# Sequence changes in a minibinder for a halobacterial cupin

The target was a cupin domain-containing protein from Halobacteria.

Target sequence: MTLGAPERPMEPPERLAVGDWDDPVNVEQAYDGIERRVLCTDGEVMMVHYTVEESAVFPEHEHDETRQTVYVVKGAVELFGDYQRRLEAGDSFLVGPGVRHGVRGAVEHTELVDTFSPPIEEYAEK

Starting minibinder: SPFSPEEQARIEALLAELAEIMRENGLSEEDIQEILQFIRENEFDPEQVKMAVSLAAILANNGEATFEKVMKTAKRIAKLPKQ

Backbone model:
Amino acid sequence: MTLGAPERPMEPPERLAVGDWDDPVNVEQAYDGIERRVLCTDGEVMMVHYTVEESAVFPEHEHDETRQTVYVVKGAVELFGDYQRRLEAGDSFLVGPGVRHGVRGAVEHTELVDTFSPPIEEYAEK
Amino acid sequence: SPFSPEEQARIEALLAELAEIMRENGLSEEDIQEILQFIRENEFDPEQVKMAVSLAAILANNGEATFEKVMKTAKRIAKLPKQ
Repeated sequence: MTLGAPERPMEPPERLAVGDWDDPVNVEQAYDGIERRVLCTDGEVMMVHYTVEESAVFPEHEHDETRQTVYVVKGAVELFGDYQRRLEAGDSFLVGPGVRHGVRGAVEHTELVDTFSPPIEEYAEK
Repeated sequence: SPFSPEEQARIEALLAELAEIMRENGLSEEDIQEILQFIRENEFDPEQVKMAVSLAAILANNGEATFEKVMKTAKRIAKLPKQ
């Protein structure tokens, strides 16, 4: 008798994906001082974590069809490109297709959480 | 120089702009020349120099355009892939 214990592990239902920090979809150095960790994706949306060292530069770029959101979890960045603004923990931005943007790490350690819709498939490829 | 005469002229114009930003923000001529020399030695292309100008201007707008921060930013740009 094994009261209260399920006999088999639960699997996520269709259209639910769990981002396990220790088992990411992919992790790589995107640029010097910037680590990208793809947390979860379902073909419609991708969620990514970034660490950004001081003065590290994610160069100015744009997306063809993807909308990107960025939330500053910790630290600060300088947003640059078509618009310039310092953003600190708790701040966010949304960028649509064709808008040029980049970030510079404004402090010693910054963490961002981004979403991409549709996903940037290259980020998930090892 | 790995750049065309046109590219080189663009680079020089952008470096003059960068120098002016630094000068307006209190960097010494010695510090300015050290940053420009770093950029030249690392053969920044026009896009890399434009990025350095943009980020130096942002640092200046925030009252943070010190030698330390401008040079560190240039060092980060130097490590970006050139295409």

All structures and binding effects here were computed, not measured.

## Candidate 1

I'd call alanine in place of Val49, histidine in place of Arg76 and tyrosine in place of Leu80 a heavy loser for predicted binding. Arg76 had formed salt bridges with the target's Asp32 and Glu53, while Leu80 had rested against its Tyr31, Val57 and Pro59. Val49 had no steady contact. The variant could not be placed reliably, leaving the cause open.

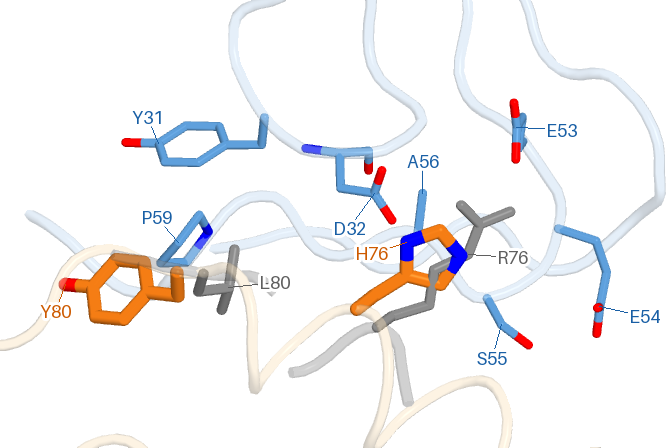
Histidine for Arg76 and tyrosine for Leu80 near target Tyr31, Asp32 and Glu53, with old side chains gray, new ones orange and target residues blue. Dashes in these pictures mark polar contacts in a single prediction; the text goes by what most predictions agree on, which may be fewer bonds.

## Candidate 2

With valine in place of Ile58, serine in place of Asn62 and phenylalanine in place of Ile77, predicted affinity came out behind the parent sequence. Phe77 leaned on the target's Val57, but Val58 lost the target's Phe80, and Ser62 lost a hydrogen bond to its Glu78. Shortening both third-helix residues may have outweighed the gain.

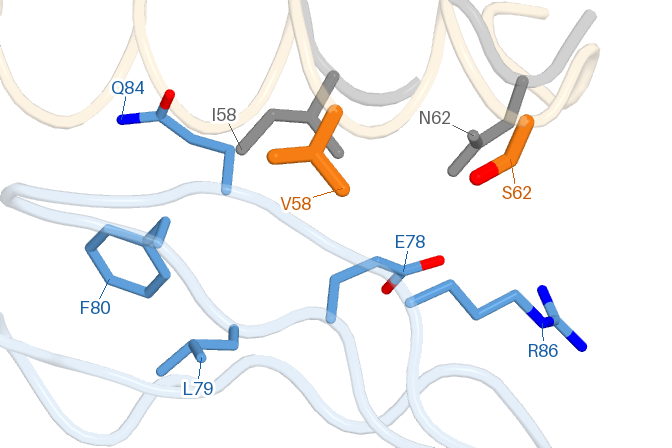
Valine for Ile58 and serine for Asn62 near target Glu78, Phe80 and Arg86.

## Candidate 3

Putting lysine in place of Ser54, histidine in place of Arg76 and isoleucine in place of Leu80 was predicted to improve binding. Lys54 added a salt bridge to the target's Glu60. His76 traded arginine's salt bridges for hydrogen bonds to the side chain and backbone of target Asp32, while Ile80 kept leucine's partners. Histidine alone therefore seemed unlikely to explain the first candidate's loss. This became the parent sequence.

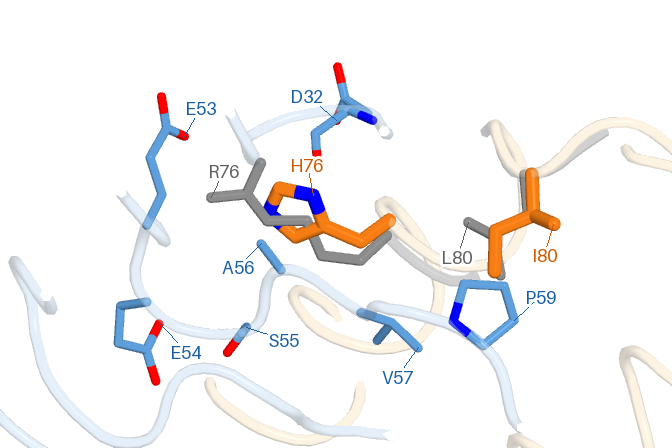
Histidine for Arg76 and isoleucine for Leu80 near target Asp32, Val57 and Pro59.

## Candidate 4

The variant with isoleucine in place of Leu59 and glutamine in place of Lys79 had far lower predicted affinity than the parent sequence. Leu59 had lain against the target's Arg104, and Lys79 had paired with its Asp32. No dependable complex emerged, but glutamine cannot form that salt bridge, and isoleucine suits helices less well than leucine.

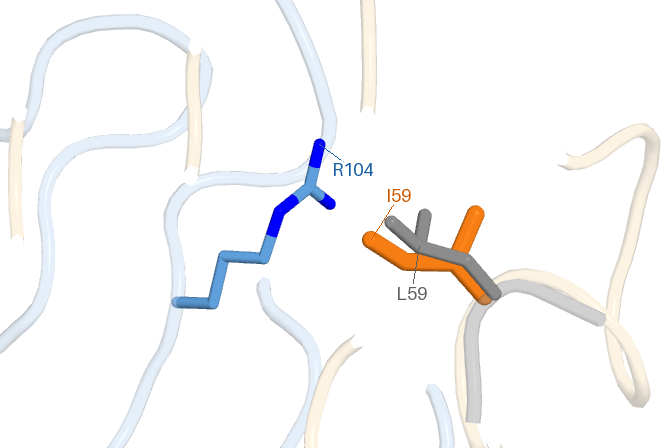
Isoleucine for Leu59 near target Arg104, overlaid on the earlier pose.

## Candidate 5

With glutamine in place of Met51 and methionine in place of Ile77, modelled affinity stood above that of the parent sequence. Gln51 stayed against the target's Phe80, and its amide hydrogen-bonded to the backbone of target Glu60, plausibly anchoring that loop. Met77 retained contact with target Val57, and Lys54 gained a bond to the backbone of target Gly81. Both mutations were carried forward.

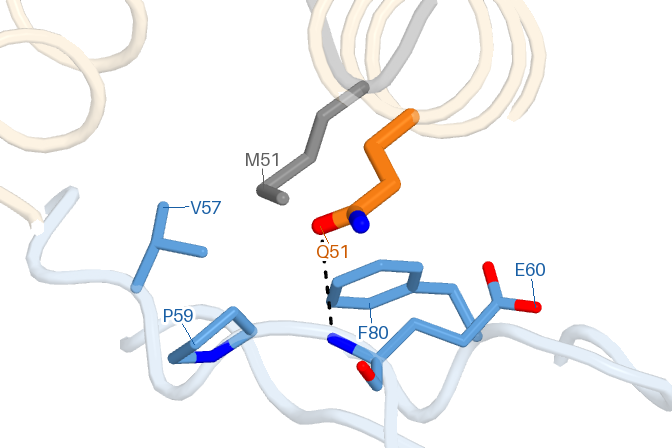
Glutamine for Met51 near target Pro59, Glu60 and Phe80.

## Candidate 6

I'd rate asparagine in place of Glu47, isoleucine in place of Thr73 and asparagine in place of His76 a major setback for predicted binding. Glu47 had paired with the target's Arg100, though close to its like-charged Glu60. Thr73 and His76 had hydrogen-bonded to target Arg104 and Asp32, respectively. Disturbing these polar links together may explain why the binder found no convincing position.

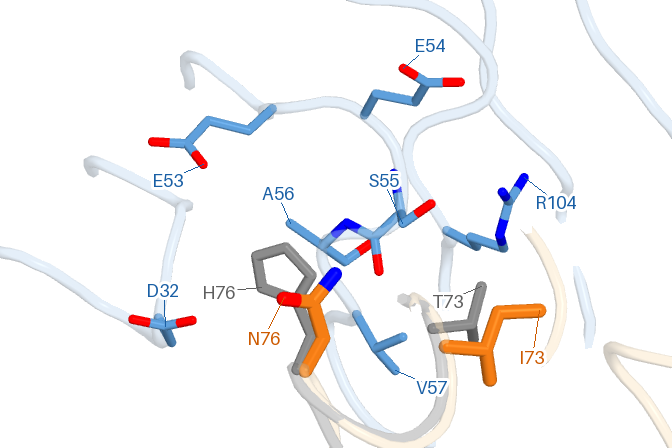
Asparagine for His76 and isoleucine for Thr73 near target Asp32 and Arg104, overlaid on the earlier pose.

## Candidate 7

With glutamine in place of Lys54, valine in place of Thr73 and arginine in place of His76, computed affinity came out far behind the parent sequence. Arg76 recovered its salt bridges, and Lys69 gained one with the target's Glu54. However, Gln54 lost the charge pairing with target Glu60, and valine lacked threonine's hydroxyl for bonding to target Arg104. The added salt bridges apparently did not compensate.

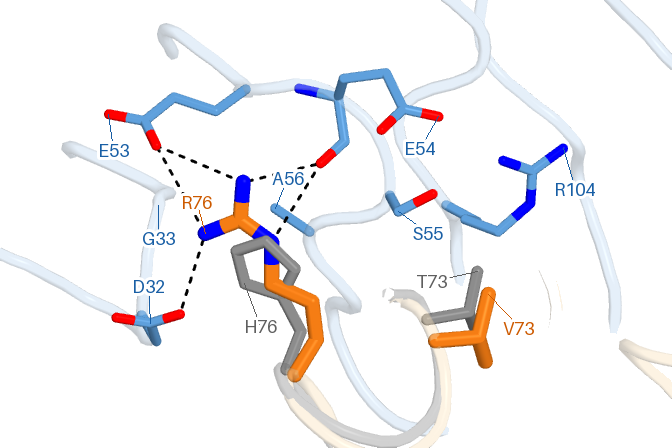
Arginine for His76 and valine for Thr73 near target Asp32, Glu53 and Arg104.

## Candidate 8

Putting threonine in place of Ile58, isoleucine in place of Lys69 and arginine in place of Lys79 was expected to compromise binding badly. Ile58 had covered the target's Glu78, Phe80 and Gln84, and threonine offered less nonpolar surface. Lys69 had only grazed the target, and Arg79 preserved the charge facing target Asp32. With the complex uncertain, blame could not be assigned.

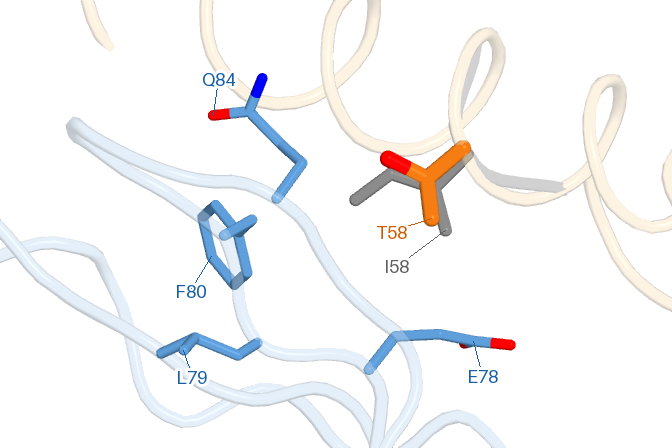
Threonine for Ile58 near target Glu78, Phe80 and Gln84, overlaid on the earlier pose.

## Candidate 9

For alanine in place of Leu55, leucine in place of Ile58 and histidine in place of Asn62, predicted affinity was much lower than for the parent sequence. No trustworthy arrangement was found. Leu55 had spanned the target's Val57, Phe80 and Arg104, so alanine may have left a gap, although the neighboring mutations could also have contributed.

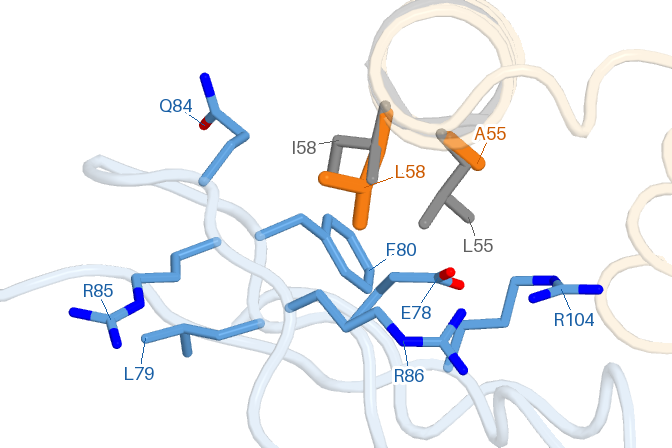
Leucine for Ile58 and alanine for Leu55 near target Glu78, Phe80 and Arg104, overlaid on the earlier pose.

## Candidate 10

With lysine in place of Glu64 and histidine in place of Lys79, expected affinity stood far below that of the parent sequence. Glu64, in a binder loop, had sat near the target's Glu78 but paired with its Arg86. Reversing that charge, while mostly neutralizing the partner of target Asp32, likely cost both salt bridges. The binding geometry remained unresolved.

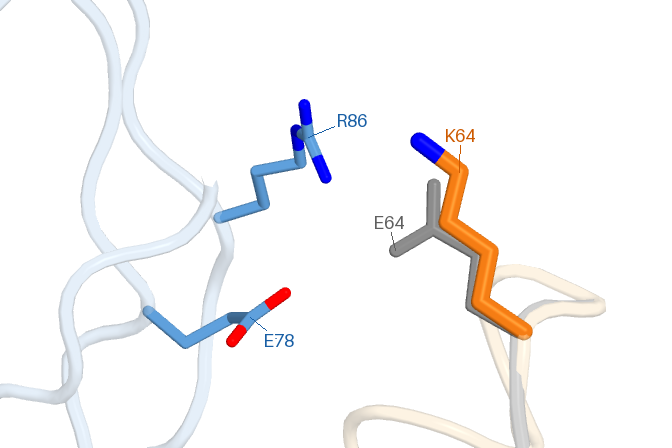
Lysine for Glu64 near target Glu78 and Arg86, overlaid on the earlier pose.

## Candidate 11

I'd call isoleucine in place of Gln51, isoleucine in place of Thr73 and arginine in place of His76 a big loser for modelled binding. The isoleucines touched the target but gave up hydrogen bonds to its Glu60 backbone and Arg104. Lys54 also let go of target Gly81, and Leu59 of target Arg104. Arg76 regained its salt bridges, again apparently without offsetting the losses.

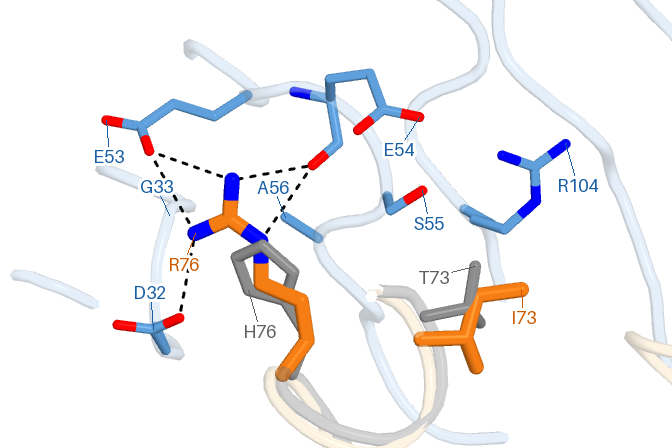
Arginine for His76 and isoleucine for Thr73 near target Asp32, Glu53 and Arg104.

## Candidate 12

With lysine in place of Gln48, leucine in place of Ile58 and arginine in place of Lys75, predicted affinity came out ahead of the parent sequence. Leu58 left the target's Phe80 for its Arg85 while keeping Glu78 and Gln84, and Lys54 also settled against target Gln84. Neither Lys48 nor Arg75 made steady contact, so repacking was a plausible but unproven explanation. All three mutations entered the parent sequence.

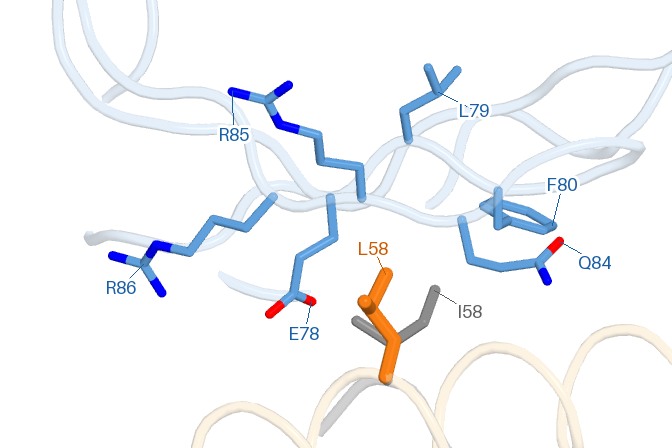
Leucine for Ile58 near target Glu78, Gln84 and Arg85.

## Candidate 13

Putting glutamate in place of Gln51, phenylalanine in place of Leu55 and isoleucine in place of Lys79 was predicted to weaken binding sharply. The complex was too uncertain to read. Glutamate may have repelled the target's Glu60, phenylalanine may have fitted poorly beside its Phe80, and isoleucine offered no charge for its Asp32.

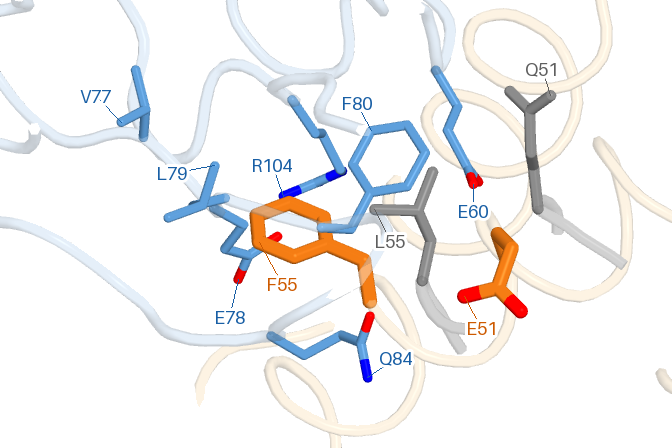
Phenylalanine for Leu55 and glutamate for Gln51 near target Glu60, Phe80 and Arg104, overlaid on the earlier pose.

## Candidate 14

The variant with methionine in place of Leu55, glutamate in place of Lys69 and isoleucine in place of Met77 had far lower computed affinity than the parent sequence, and no reliable placement. Ile77 had been tolerated earlier. Suspicion fell more on losing leucine's shape against the target's Val57 and Phe80, or on bringing negative charge near its Glu54.

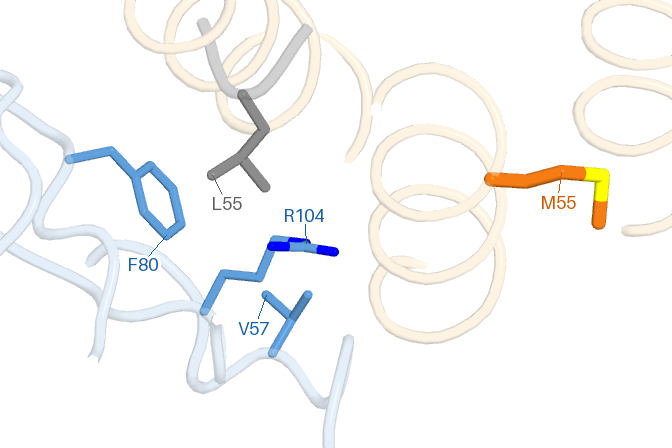
Methionine for Leu55 near target Val57, Phe80 and Arg104, overlaid on the earlier pose.

## Candidate 15

With leucine in place of Gln51 and glutamine in place of Ile80, predicted affinity stood well below that of the parent sequence. Leucine could not hydrogen-bond to the target's Glu60 backbone, and glutamine put a polar group by its Tyr31, Val57 and Pro59. Either might account for the lack of a credible complex.

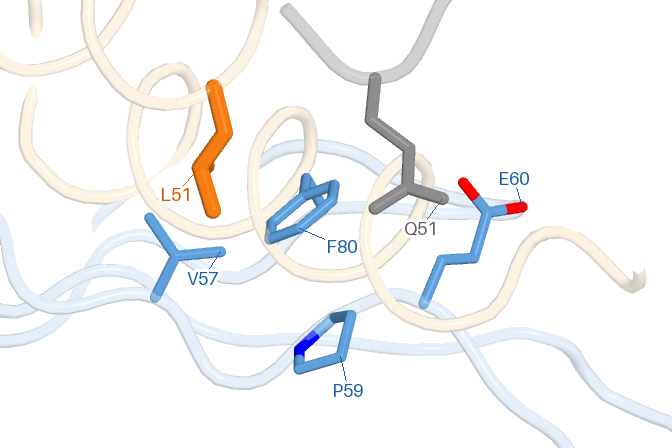
Leucine for Gln51 near target Glu60 and Phe80, overlaid on the earlier pose.

## Candidate 16

I'd rate glutamine in place of Lys54, arginine in place of Leu55 and methionine in place of Ile80 a severe loss for predicted binding. The binder's position was again uncertain. Gln54 removed the charge facing the target's Glu60, Arg55 brought positive charge to a largely nonpolar site beside its Arg104, and Met80 reshaped the contact with its Tyr31.

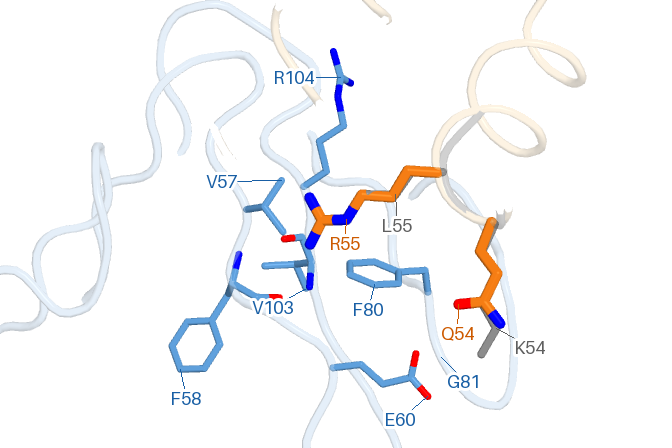
Arginine for Leu55 and glutamine for Lys54 near target Glu60, Phe80 and Arg104, overlaid on the earlier pose.

## What the target wants

Candidate 12, which included the mutations from candidates 3 and 5, was best overall, with a confidently modelled interface and far better predicted binding than the start.

Final minibinder: SPFSPEEQARIEALLAELAEIMRENGLSEEDIQEILQFIRENEFDPEKVKQAVKLAALLANNGEATFEKVMKTARHMAKIPKQ

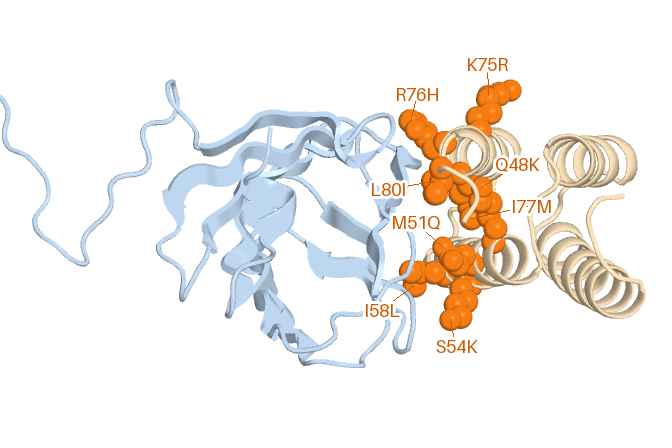
The final complex, with the target pale blue, the binder pale orange and side chains differing from the start as orange spheres.

Mutations always came in groups, so individual preferences remained inferences. The predictions favored aliphatic binder residues along the target's strands: Leu55 against Val57 and Phe80, Leu58 against Glu78 and Arg85, Leu59 against Arg104, and Met77 against Val57. In the binder's terminal loop, Ile80 and Pro81 covered target Tyr31.

Around these, the predictions favored matched polar groups. Binder Gln51 and Lys54 held target Glu60, the hydroxyl of Thr73 bonded to target Arg104, and His76 and Lys79 held target Asp32. Binder Glu64 and Lys72 paired with target Arg86 and Glu54, respectively.

The changes to avoid were replacing binder Leu55, Thr73 or Lys79, neutralizing Lys54, shrinking residue 58, and swapping Gln51 for a branched nonpolar or acidic residue. Every candidate that did any of these lost predicted affinity.